Target, BIG2 domain-containing protein from Bacteroidales: MVAVLFTALVGCSSNDDDFSISSPKSIEILSNETSQITCSDTKAVYSSKDEYIATVSENGLISAKRIGETYIDVNGQKSIKVTVKPLITSFTEPQLLFGATKDEVYSKVGTNYSTSNDSGIGYITTSGRVKGYVYLMEDGKVTAVCMLVSTIYIENLTNFLLERYMPATFSEENYTAIFINALSLEKTTIVIGEQVYSTSLMNVIYMPYDHKTSKSRGEEDKQKFINQANKIIKQLNLQ

Starting minibinder: QSFLFIQVKENLTELRNEIDDDLNEETEEMLKELLEIIDDFDDDDDDDDDEVEEELEKKFLKLLRNIIMKTFNKRAKK

The two are predicted to dock like this:
Amino acid sequence: MVAVLFTALVGCSSNDDDFSISSPKSIEILSNETSQITCSDTKAVYSSKDEYIATVSENGLISAKRIGETYIDVNGQKSIKVTVKPLITSFTEPQLLFGATKDEVYSKVGTNYSTSNDSGIGYITTSGRVKGYVYLMEDGKVTAVCMLVSTIYIENLTNFLLERYMPATFSEENYTAIFINALSLEKTTIVIGEQVYSTSLMNVIYMPYDHKTSKSRGEEDKQKFINQANKIIKQLNLQ
Amino acid sequence: QSFLFIQVKENLTELRNEIDDDLNEETEEMLKELLEIIDDFDDDDDDDDDEVEEELEKKFLKLLRNIIMKTFNKRAKK
Repeated sequence: MVAVLFTALVGCSSNDDDFSISSPKSIEILSNETSQITCSDTKAVYSSKDEYIATVSENGLISAKRIGETYIDVNGQKSIKVTVKPLITSFTEPQLLFGATKDEVYSKVGTNYSTSNDSGIGYITTSGRVKGYVYLMEDGKVTAVCMLVSTIYIENLTNFLLERYMPATFSEENYTAIFINALSLEKTTIVIGEQVYSTSLMNVIYMPYDHKTSKSRGEEDKQKFINQANKIIKQLNLQ
Repeated sequence: QSFLFIQVKENLTELRNEIDDDLNEETEEMLKELLEIIDDFDDDDDDDDDEVEEELEKKFLKLLRNIIMKTFNKRAKK
């Protein structure tokens, strides 16, 4: 009789349909915030479908990392949808028109450019925190894209990028922070450089990346794009 | 006063208003140093000293770099 009661108590397993999650099936949290899963199974196994967006601890603590949507699996049977929302929305990122022709840039961005030549197309904005956009051109195709921002917003801009992209490295000599759009270079398709262009202007440069073709040329390509961008930015004659 | 000095002075003032009050001690010291240089240089009887303007520019760029680095590293390390 005691053995039967003991067997029944042991039979309250954590890995059956009998466990419950009192947390919502869908949650919204801000980047860098946490949310605790409440689960009846004290030995539940948690995993994140996409750790770029959100991670989960052994104890079920969700940590929001970057803007997006993912799922946290509980015992491989139930899922919680996690939406990481932006806190900083004061900058409008450019359209990343890699490989576009000039005519495609004009069609999608506008014909009201400030400068246009073989090296790039520069736009000045008249409202908001972004001062302008640059589409760098090589052989008639967009090869990189820039977002130009006043240095007075430097902390907000850096946090805006951290909400969206994985920090990779920092170069003191070039005043450049480097971000990537994945947890590893093998999965990265975009490299983002945050450059101090001058005492008044930041240049955020978006560059396409393919690990198979880019792994031996990363620094040379970055410097080439930065130099080309600087020439176009000078032509815009921003503060 | 030169265009660079005026630009740095205006940008530093606005930057100070935009930065979190919880900056680390090193960044606050850099801000105070720059503001002191500006206050001393803002004497109206001189002052076309290009060396002072270059030093001011260098220090301001260093401040900007420090802000990026601290923000980047603080969150990247977590």

All structures and binding outcomes described here were computed, and none was measured.

## Design 1: Ile68Val/Arg75Tyr

Ile68Val/Arg75Tyr, in binder helix 3, reduced predicted binding relative to the starting design. Ile68 had packed against target Ile154, Phe170, Glu194 and Met202, whereas the shorter valine reached only Ile154 and Glu194. Tyr75 stayed against target Leu162 but lacked the arginine's hydrogen bond to Ser31 and its contact with Asn32. Poorer filling of a largely nonpolar surface by valine was a plausible cause, although the substitutions were not separated.

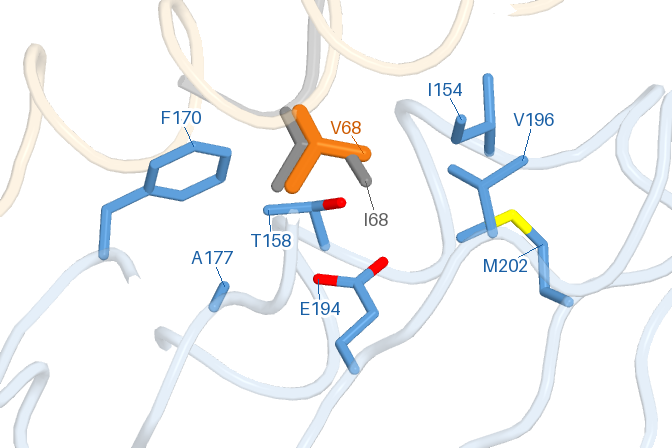
Ile68Val near target Ile154, Phe170, Glu194 and Met202, with the old side chain gray, the new one orange and target residues blue. The close-ups each come from a single predicted structure, whose polar contacts are dashed; only those that persist from model to model count as bonds in the text.

## Design 2: Gln7Phe/Leu64Val

Gln7Phe/Leu64Val was disfavored by the calculation, and the starting design was kept. In helix 1, Gln7 had hydrogen-bonded to target Thr199 and touched Ser200, while phenylalanine found no stable partner. In helix 3, Leu64 had spanned target Thr151, Ile154, Val196 and Thr199, of which valine retained only Ile154. Binder Ile68 also lost target Glu194. Either substitution could have loosened the fit.

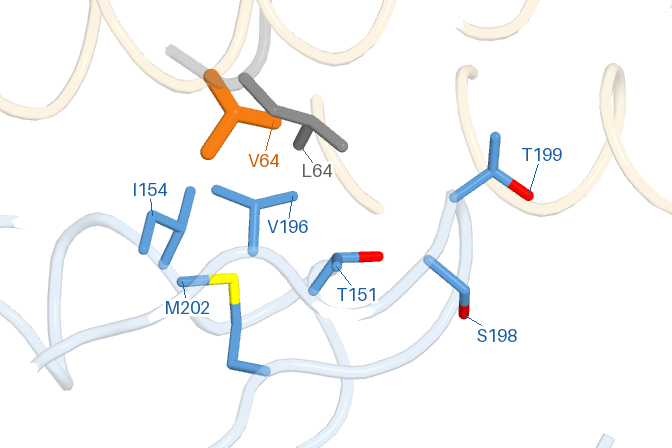
Leu64Val with target Thr151, Ile154, Val196 and Thr199.

## Design 3: Val8Ile/Phe72Ile

With Val8Ile/Phe72Ile, computed binding went up, and this became the best design so far. Position 8, in helix 1, touched target Thr199 before and after. In helix 3, Phe72 had contacted target Pro167, Thr169, Phe170, Ala177 and Phe179, whereas isoleucine lay against Leu162 and Pro167. Binder Leu61 gained target Tyr175, while binder Asn11, Arg65 and Ile68 lost some packing. An aliphatic side chain may have fitted position 72 more comfortably than the ring, despite touching less of the target.

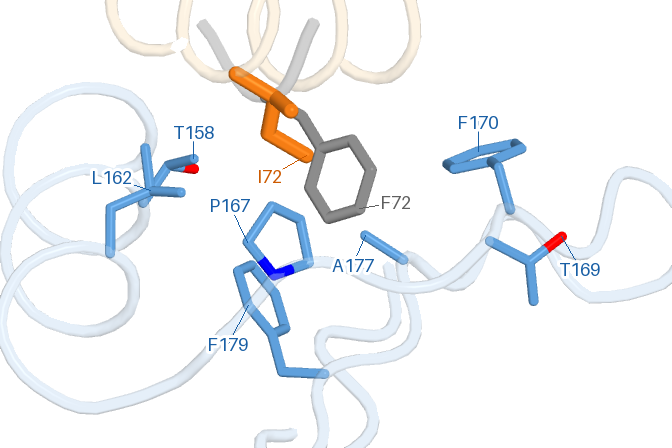
Phe72Ile with target Leu162, Pro167, Phe170 and Phe179.

## Design 4: Leu15Asn/Ile72Val

Leu15Asn/Ile72Val made the modelled interaction much weaker than that of the best design so far. Leu15, in helix 1, had rested on target Ile152, which asparagine only grazed. Val72 kept the isoleucine's partners. Some contacts formed elsewhere, but binder Glu18 lost target Tyr153, and the backbone of binder Asp20 lost its hydrogen bond to target Glu155. A polar amide facing a hydrophobic surface may have unsettled this region, though the smaller valine could also have contributed.

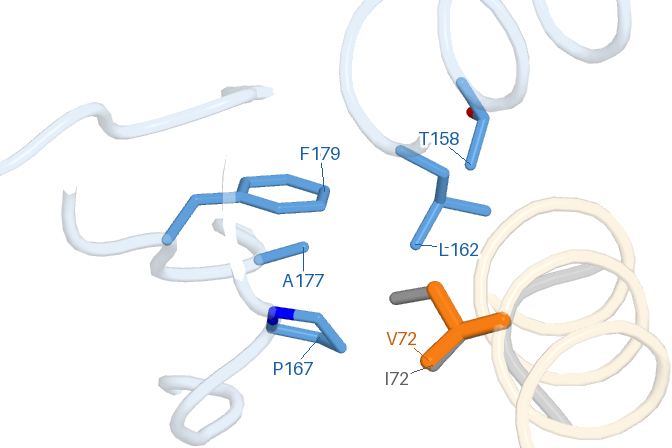
Ile72Val with target Thr158, Leu162 and Pro167.

## Design 5: Gln7Tyr/Asn11Glu

The helix 1 pair Gln7Tyr/Asn11Glu lowered computed binding and was not kept. Position 7 had only marginal contact with either side chain. Glu11 preserved the asparagine's packing against target Ser200 and added contact with Ile152 and a hydrogen bond to Thr151. These gains did not explain the result, although partly burying a carboxylate may have carried a cost.

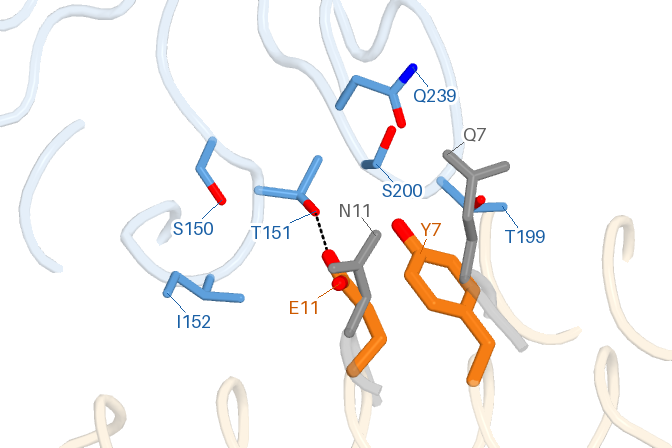
Gln7Tyr/Asn11Glu with target Thr151, Ile152, Ser200 and Gln239.

## Design 6: Ile19Leu/Asp20Ser

Ile19Leu/Asp20Ser, in the loop after helix 1, improved predicted binding and was carried forward with Val8Ile/Phe72Ile. Leucine packed against target Glu155, as isoleucine had. Asp20 had made a backbone hydrogen bond to that glutamate while holding its own negative charge close by. Serine preserved the backbone bond and added a further hydrogen bond to it. Exchanging charge repulsion for a neutral donor was the likeliest explanation, but a contribution from Leu19 could not be excluded.

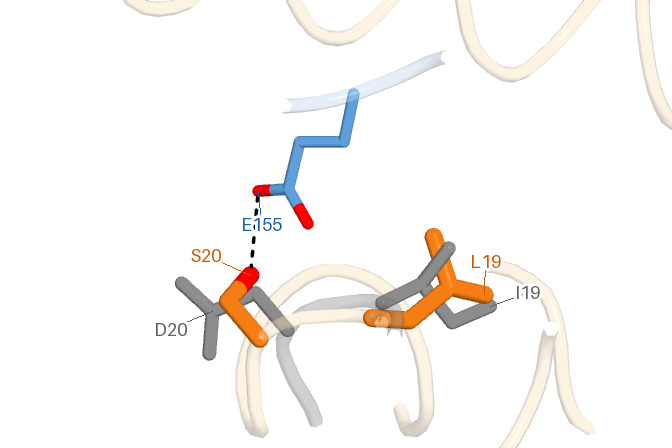
Ile19Leu/Asp20Ser with target Glu155.

## Design 7: Phe3Pro/Leu4Tyr

After Phe3Pro/Leu4Tyr, predicted binding was essentially unchanged, and Design 6 remained the best design so far. At the start of helix 1, Phe3 and Leu4 had only brushed target Gln239 and Thr199, respectively, and neither replacement made a persistent contact. This end of the binder appeared to contribute little.

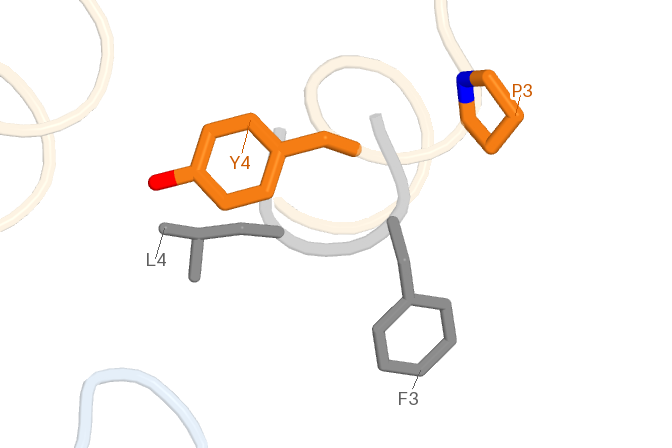
Phe3Pro/Leu4Tyr, with the old binder laid onto the new pose and no target residue near enough to be drawn.

## Design 8: Glu14Asn/Arg75Tyr

The calculation neither favored nor disfavored Glu14Asn/Arg75Tyr, which was not retained. Asn14, in helix 1, still touched target Ile152. Tyr75 reproduced the arginine's hydrogen bond to target Ser31 and its packing against Asn32 and Leu162, losing only a bond to the backbone of target Lys65. This tolerance suggested that Ile68Val had been the costlier substitution in Design 1, although tyrosine had not bonded to target Ser31 there.

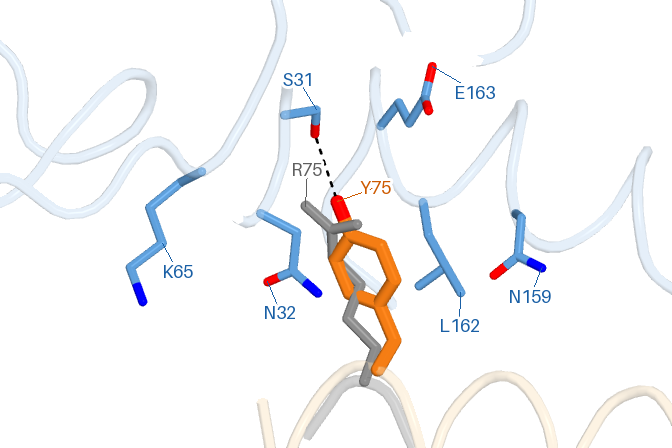
Arg75Tyr with target Ser31, Asn32, Lys65 and Leu162.

## Design 9: Ile67Leu/Ile68Asp

Computed binding fell sharply with Ile67Leu/Ile68Asp, in helix 3. Both isoleucines had packed against target Ile154, with Ile67 also reaching target Glu155 and Ile68 reaching target Glu194. The variant could not be placed reliably on the target, so its contacts were unknown. Aspartate would be expected to remove hydrophobic packing and bring a negative charge near Glu194, making it the more suspect substitution.

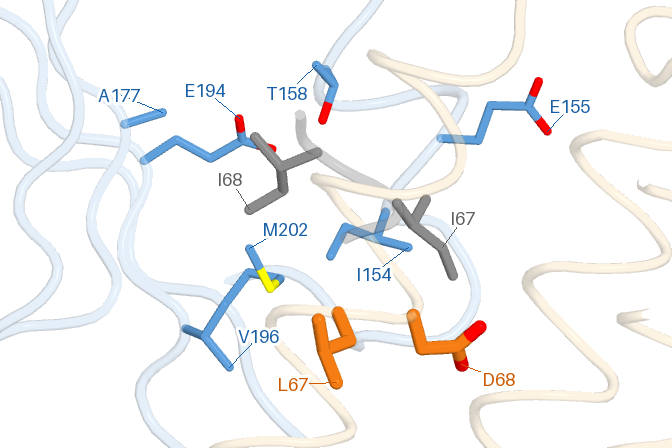
Ile67Leu/Ile68Asp laid onto the earlier design's pose, with target Ile154, Glu155 and Glu194.

## Design 10: Leu19Asn/Lys78Arg

Leu19Asn/Lys78Arg was strongly disfavored by the calculation. In the loop, Asn19 still touched target Glu155 and gained a hydrogen bond to the backbone of Ile152. At the C-terminus, Arg78 stayed against target Asn32 but lacked the lysine's bond to its backbone, and binder Arg75 lost its bond to target Ser31. The contacts did not readily explain so large an effect; the loop may have needed a hydrophobic residue at position 19 for support.

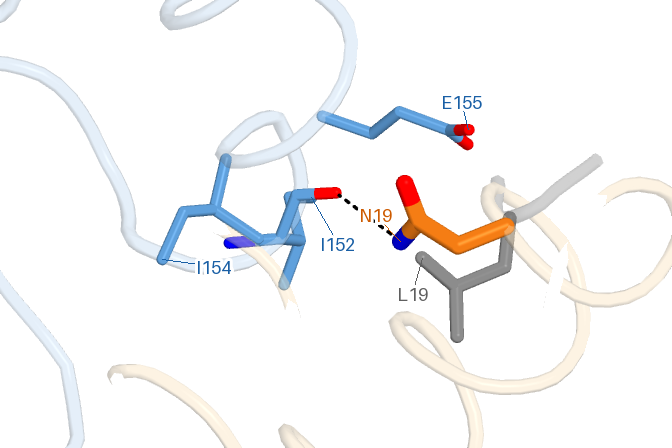
Leu19Asn with target Ile152, Ile154 and Glu155.

## Design 11: Phe60Trp/Met69Ala

Phe60Trp/Met69Ala, in helix 3, left the modelled interaction about as strong as in Design 6. Tryptophan kept the packing against target Thr199 and hydrogen-bonded to its backbone, while binder Asn11 lost its own bond to that backbone. Alanine gave up the methionine's contact with target Phe170, and binder contacts with target Ser198 and Ser31 were also lost. The gains and losses may have cancelled, or each may have been minor.

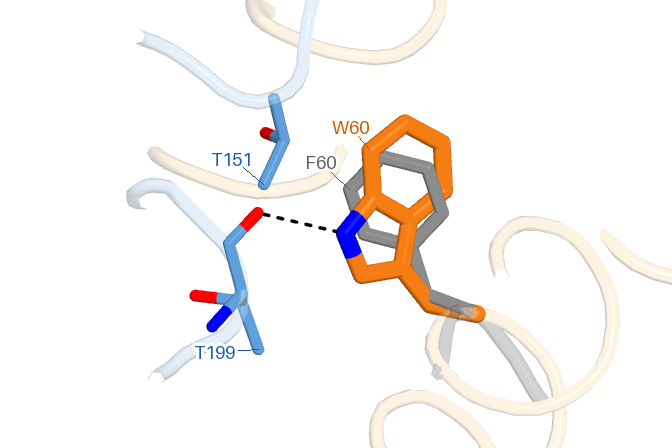
Phe60Trp with target Thr151 and Thr199.

## Design 12: Lys62Trp/Ile67Arg

With Lys62Trp/Ile67Arg, also in helix 3, the modelled interaction got weaker. Trp62 packed against target Tyr175, which lysine had scarcely reached. Arg67 formed a salt bridge with target Glu155 but gave up the isoleucine's packing against Ile154. The new contacts may have been insufficient to repay the loss of nonpolar cover over that target residue.

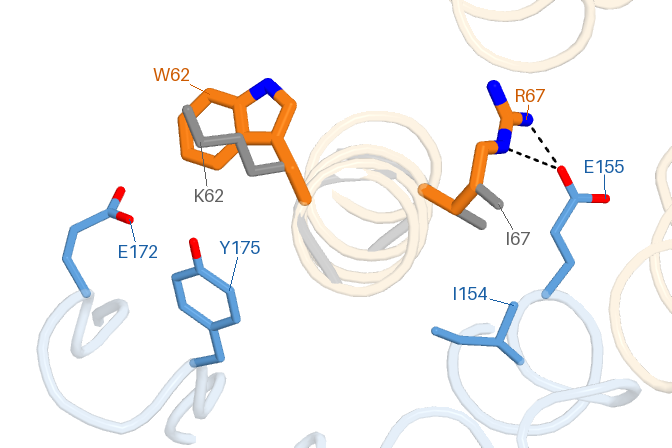
Lys62Trp/Ile67Arg with target Ile154, Glu155, Glu172 and Tyr175.

## Design 13: Asn11Ile/Arg65Asn

Asn11Ile/Arg65Asn produced no clear change in computed binding. In helix 1, Ile11 still packed against target Ile152 and Ser200, but its side chain could not bond to the Thr199 backbone. In helix 3, Asn65 kept target Phe170 and gained Tyr175 while losing the salt bridge to Glu172. Neither polar interaction seemed essential.

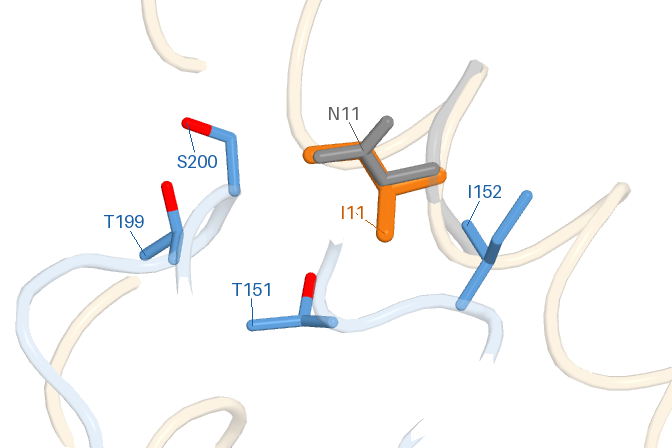
Asn11Ile with target Ile152, Thr199 and Ser200.

## Design 14: Glu14Ala/Glu18Asp

Shortening two helix 1 side chains with Glu14Ala/Glu18Asp left predicted binding about the same. Alanine still reached target Ile152. Glu18 had formed a salt bridge with target Arg129 and packed against Ile152 and Tyr153, all of which aspartate only skimmed. These contacts probably added little, as is common for charge pairs that compete with water.

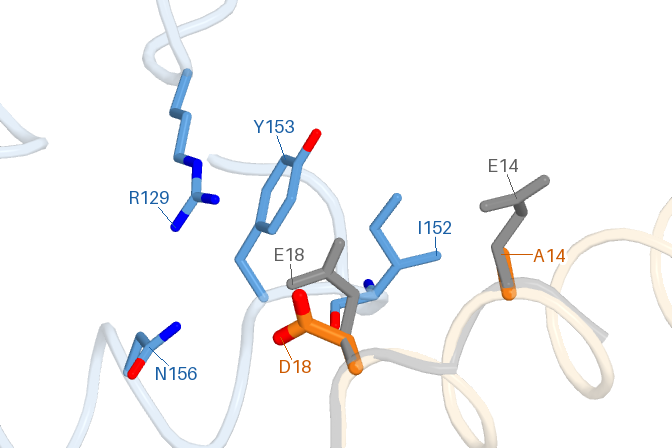
Glu14Ala/Glu18Asp with target Arg129, Ile152 and Tyr153.

## Design 15: Glu57His/Leu61Arg

Computed binding held level with Glu57His/Leu61Arg, in helix 3. Histidine touched target Thr199, as glutamate had. Arg61 kept target Tyr175 and traded the leucine's contacts with Ser198 and Thr199 for packing against Val196 and a hydrogen bond to its backbone. Binder Arg75 lost its bond to target Ser31. The long aliphatic stem of Arg61 may have stood in for leucine.

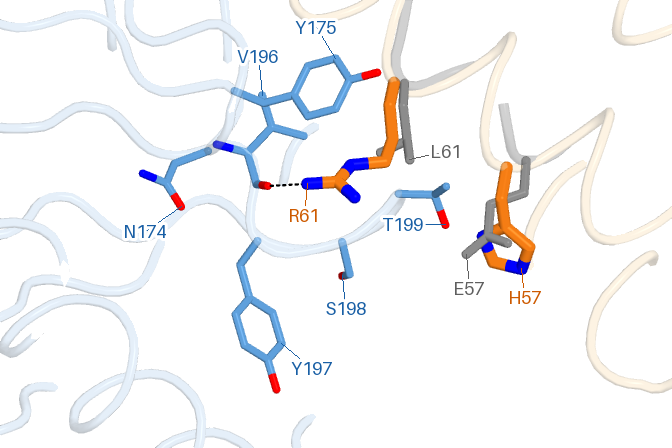
Glu57His/Leu61Arg with target Tyr175, Val196, Ser198 and Thr199.

## Design 16: Glu14Lys/Ile72Phe

Glu14Lys/Ile72Phe, which restored the starting residue at position 72, reduced predicted binding relative to Design 6. Lys14 kept the contact with target Ile152. Phe72 retained target Leu162 and Pro167 and added Thr158, Ala177 and Phe179, so the extent of contact did not explain the decline. Together with Design 3 and the earlier tolerance at position 14, this suggested that the ring fitted less well, although the charge reversal could also have mattered.

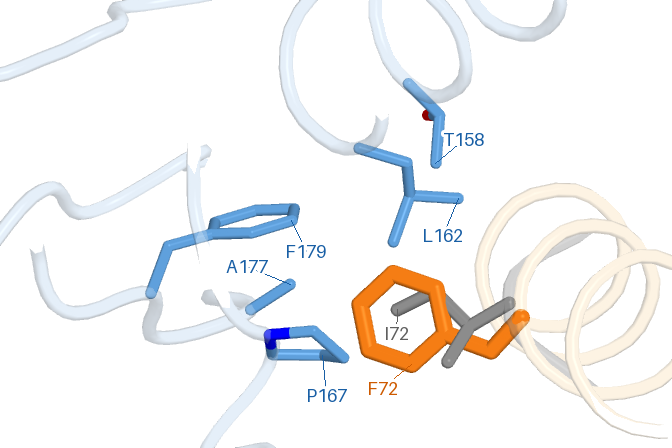
Ile72Phe with target Thr158, Leu162, Pro167, Ala177 and Phe179.

## Design 17: Phe60Tyr/Ile67Leu

The calculation was indifferent to Phe60Tyr/Ile67Leu, in helix 3. Tyr60 remained against target Thr199, and Leu67 kept target Ile154 while losing Glu155. Binder Asn11 gained a hydrogen bond to target Ser200. Leucine thus appeared adequate at position 67, which further implicated Ile68Asp in Design 9.

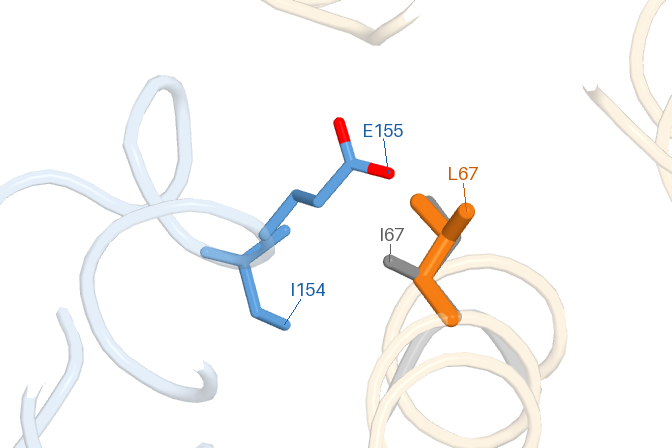
Ile67Leu with target Ile154 and Glu155.

## Final design and target preferences

The best design overall was Design 6, carrying Val8Ile/Ile19Leu/Asp20Ser/Phe72Ile. Its predicted binding was greatly improved over the start, and its interface was modelled with confidence.

Final sequence: QSFLFIQIKENLTELRNELSDDLNEETEEMLKELLEIIDDFDDDDDDDDDEVEEELEKKFLKLLRNIIMKTINKRAKK

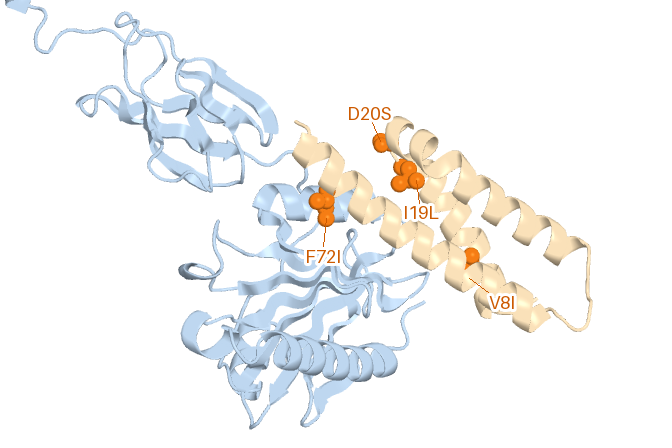
The final complex, with the target pale blue, the binder pale orange and side chains that differ from the start as orange spheres.

Because substitutions came in pairs, preferences at single positions remained inferences. The predictions favored an aliphatic face on binder helix 3: Leu64, isoleucine or leucine at 67, and Ile68 around target Ile154, followed by Ile72 against target Leu162 and Pro167. They also favored binder Leu15 against target Ile152, a hydrophobic residue at 19, and a neutral hydrogen-bonding residue such as serine at 20, beside target Glu155. Binder Ile8, against target Thr199, belonged to a favored pair. Binder positions 3, 4, 14, 18, 57, 60, 61, 65, 69 and 75 each accepted a substitution, and position 11 accepted isoleucine.

The calculation disfavored designs with valine at 64 or 68, asparagine at 15 or 19, a charge at 11, 67 or 68, or phenylalanine or valine in place of Ile72. Added hydrogen bonds, salt bridges and aromatic contacts did not reliably raise computed binding. Overall, the predictions favored preserving well-fitted aliphatic packing and keeping negative charge away from target Glu155 and Glu194.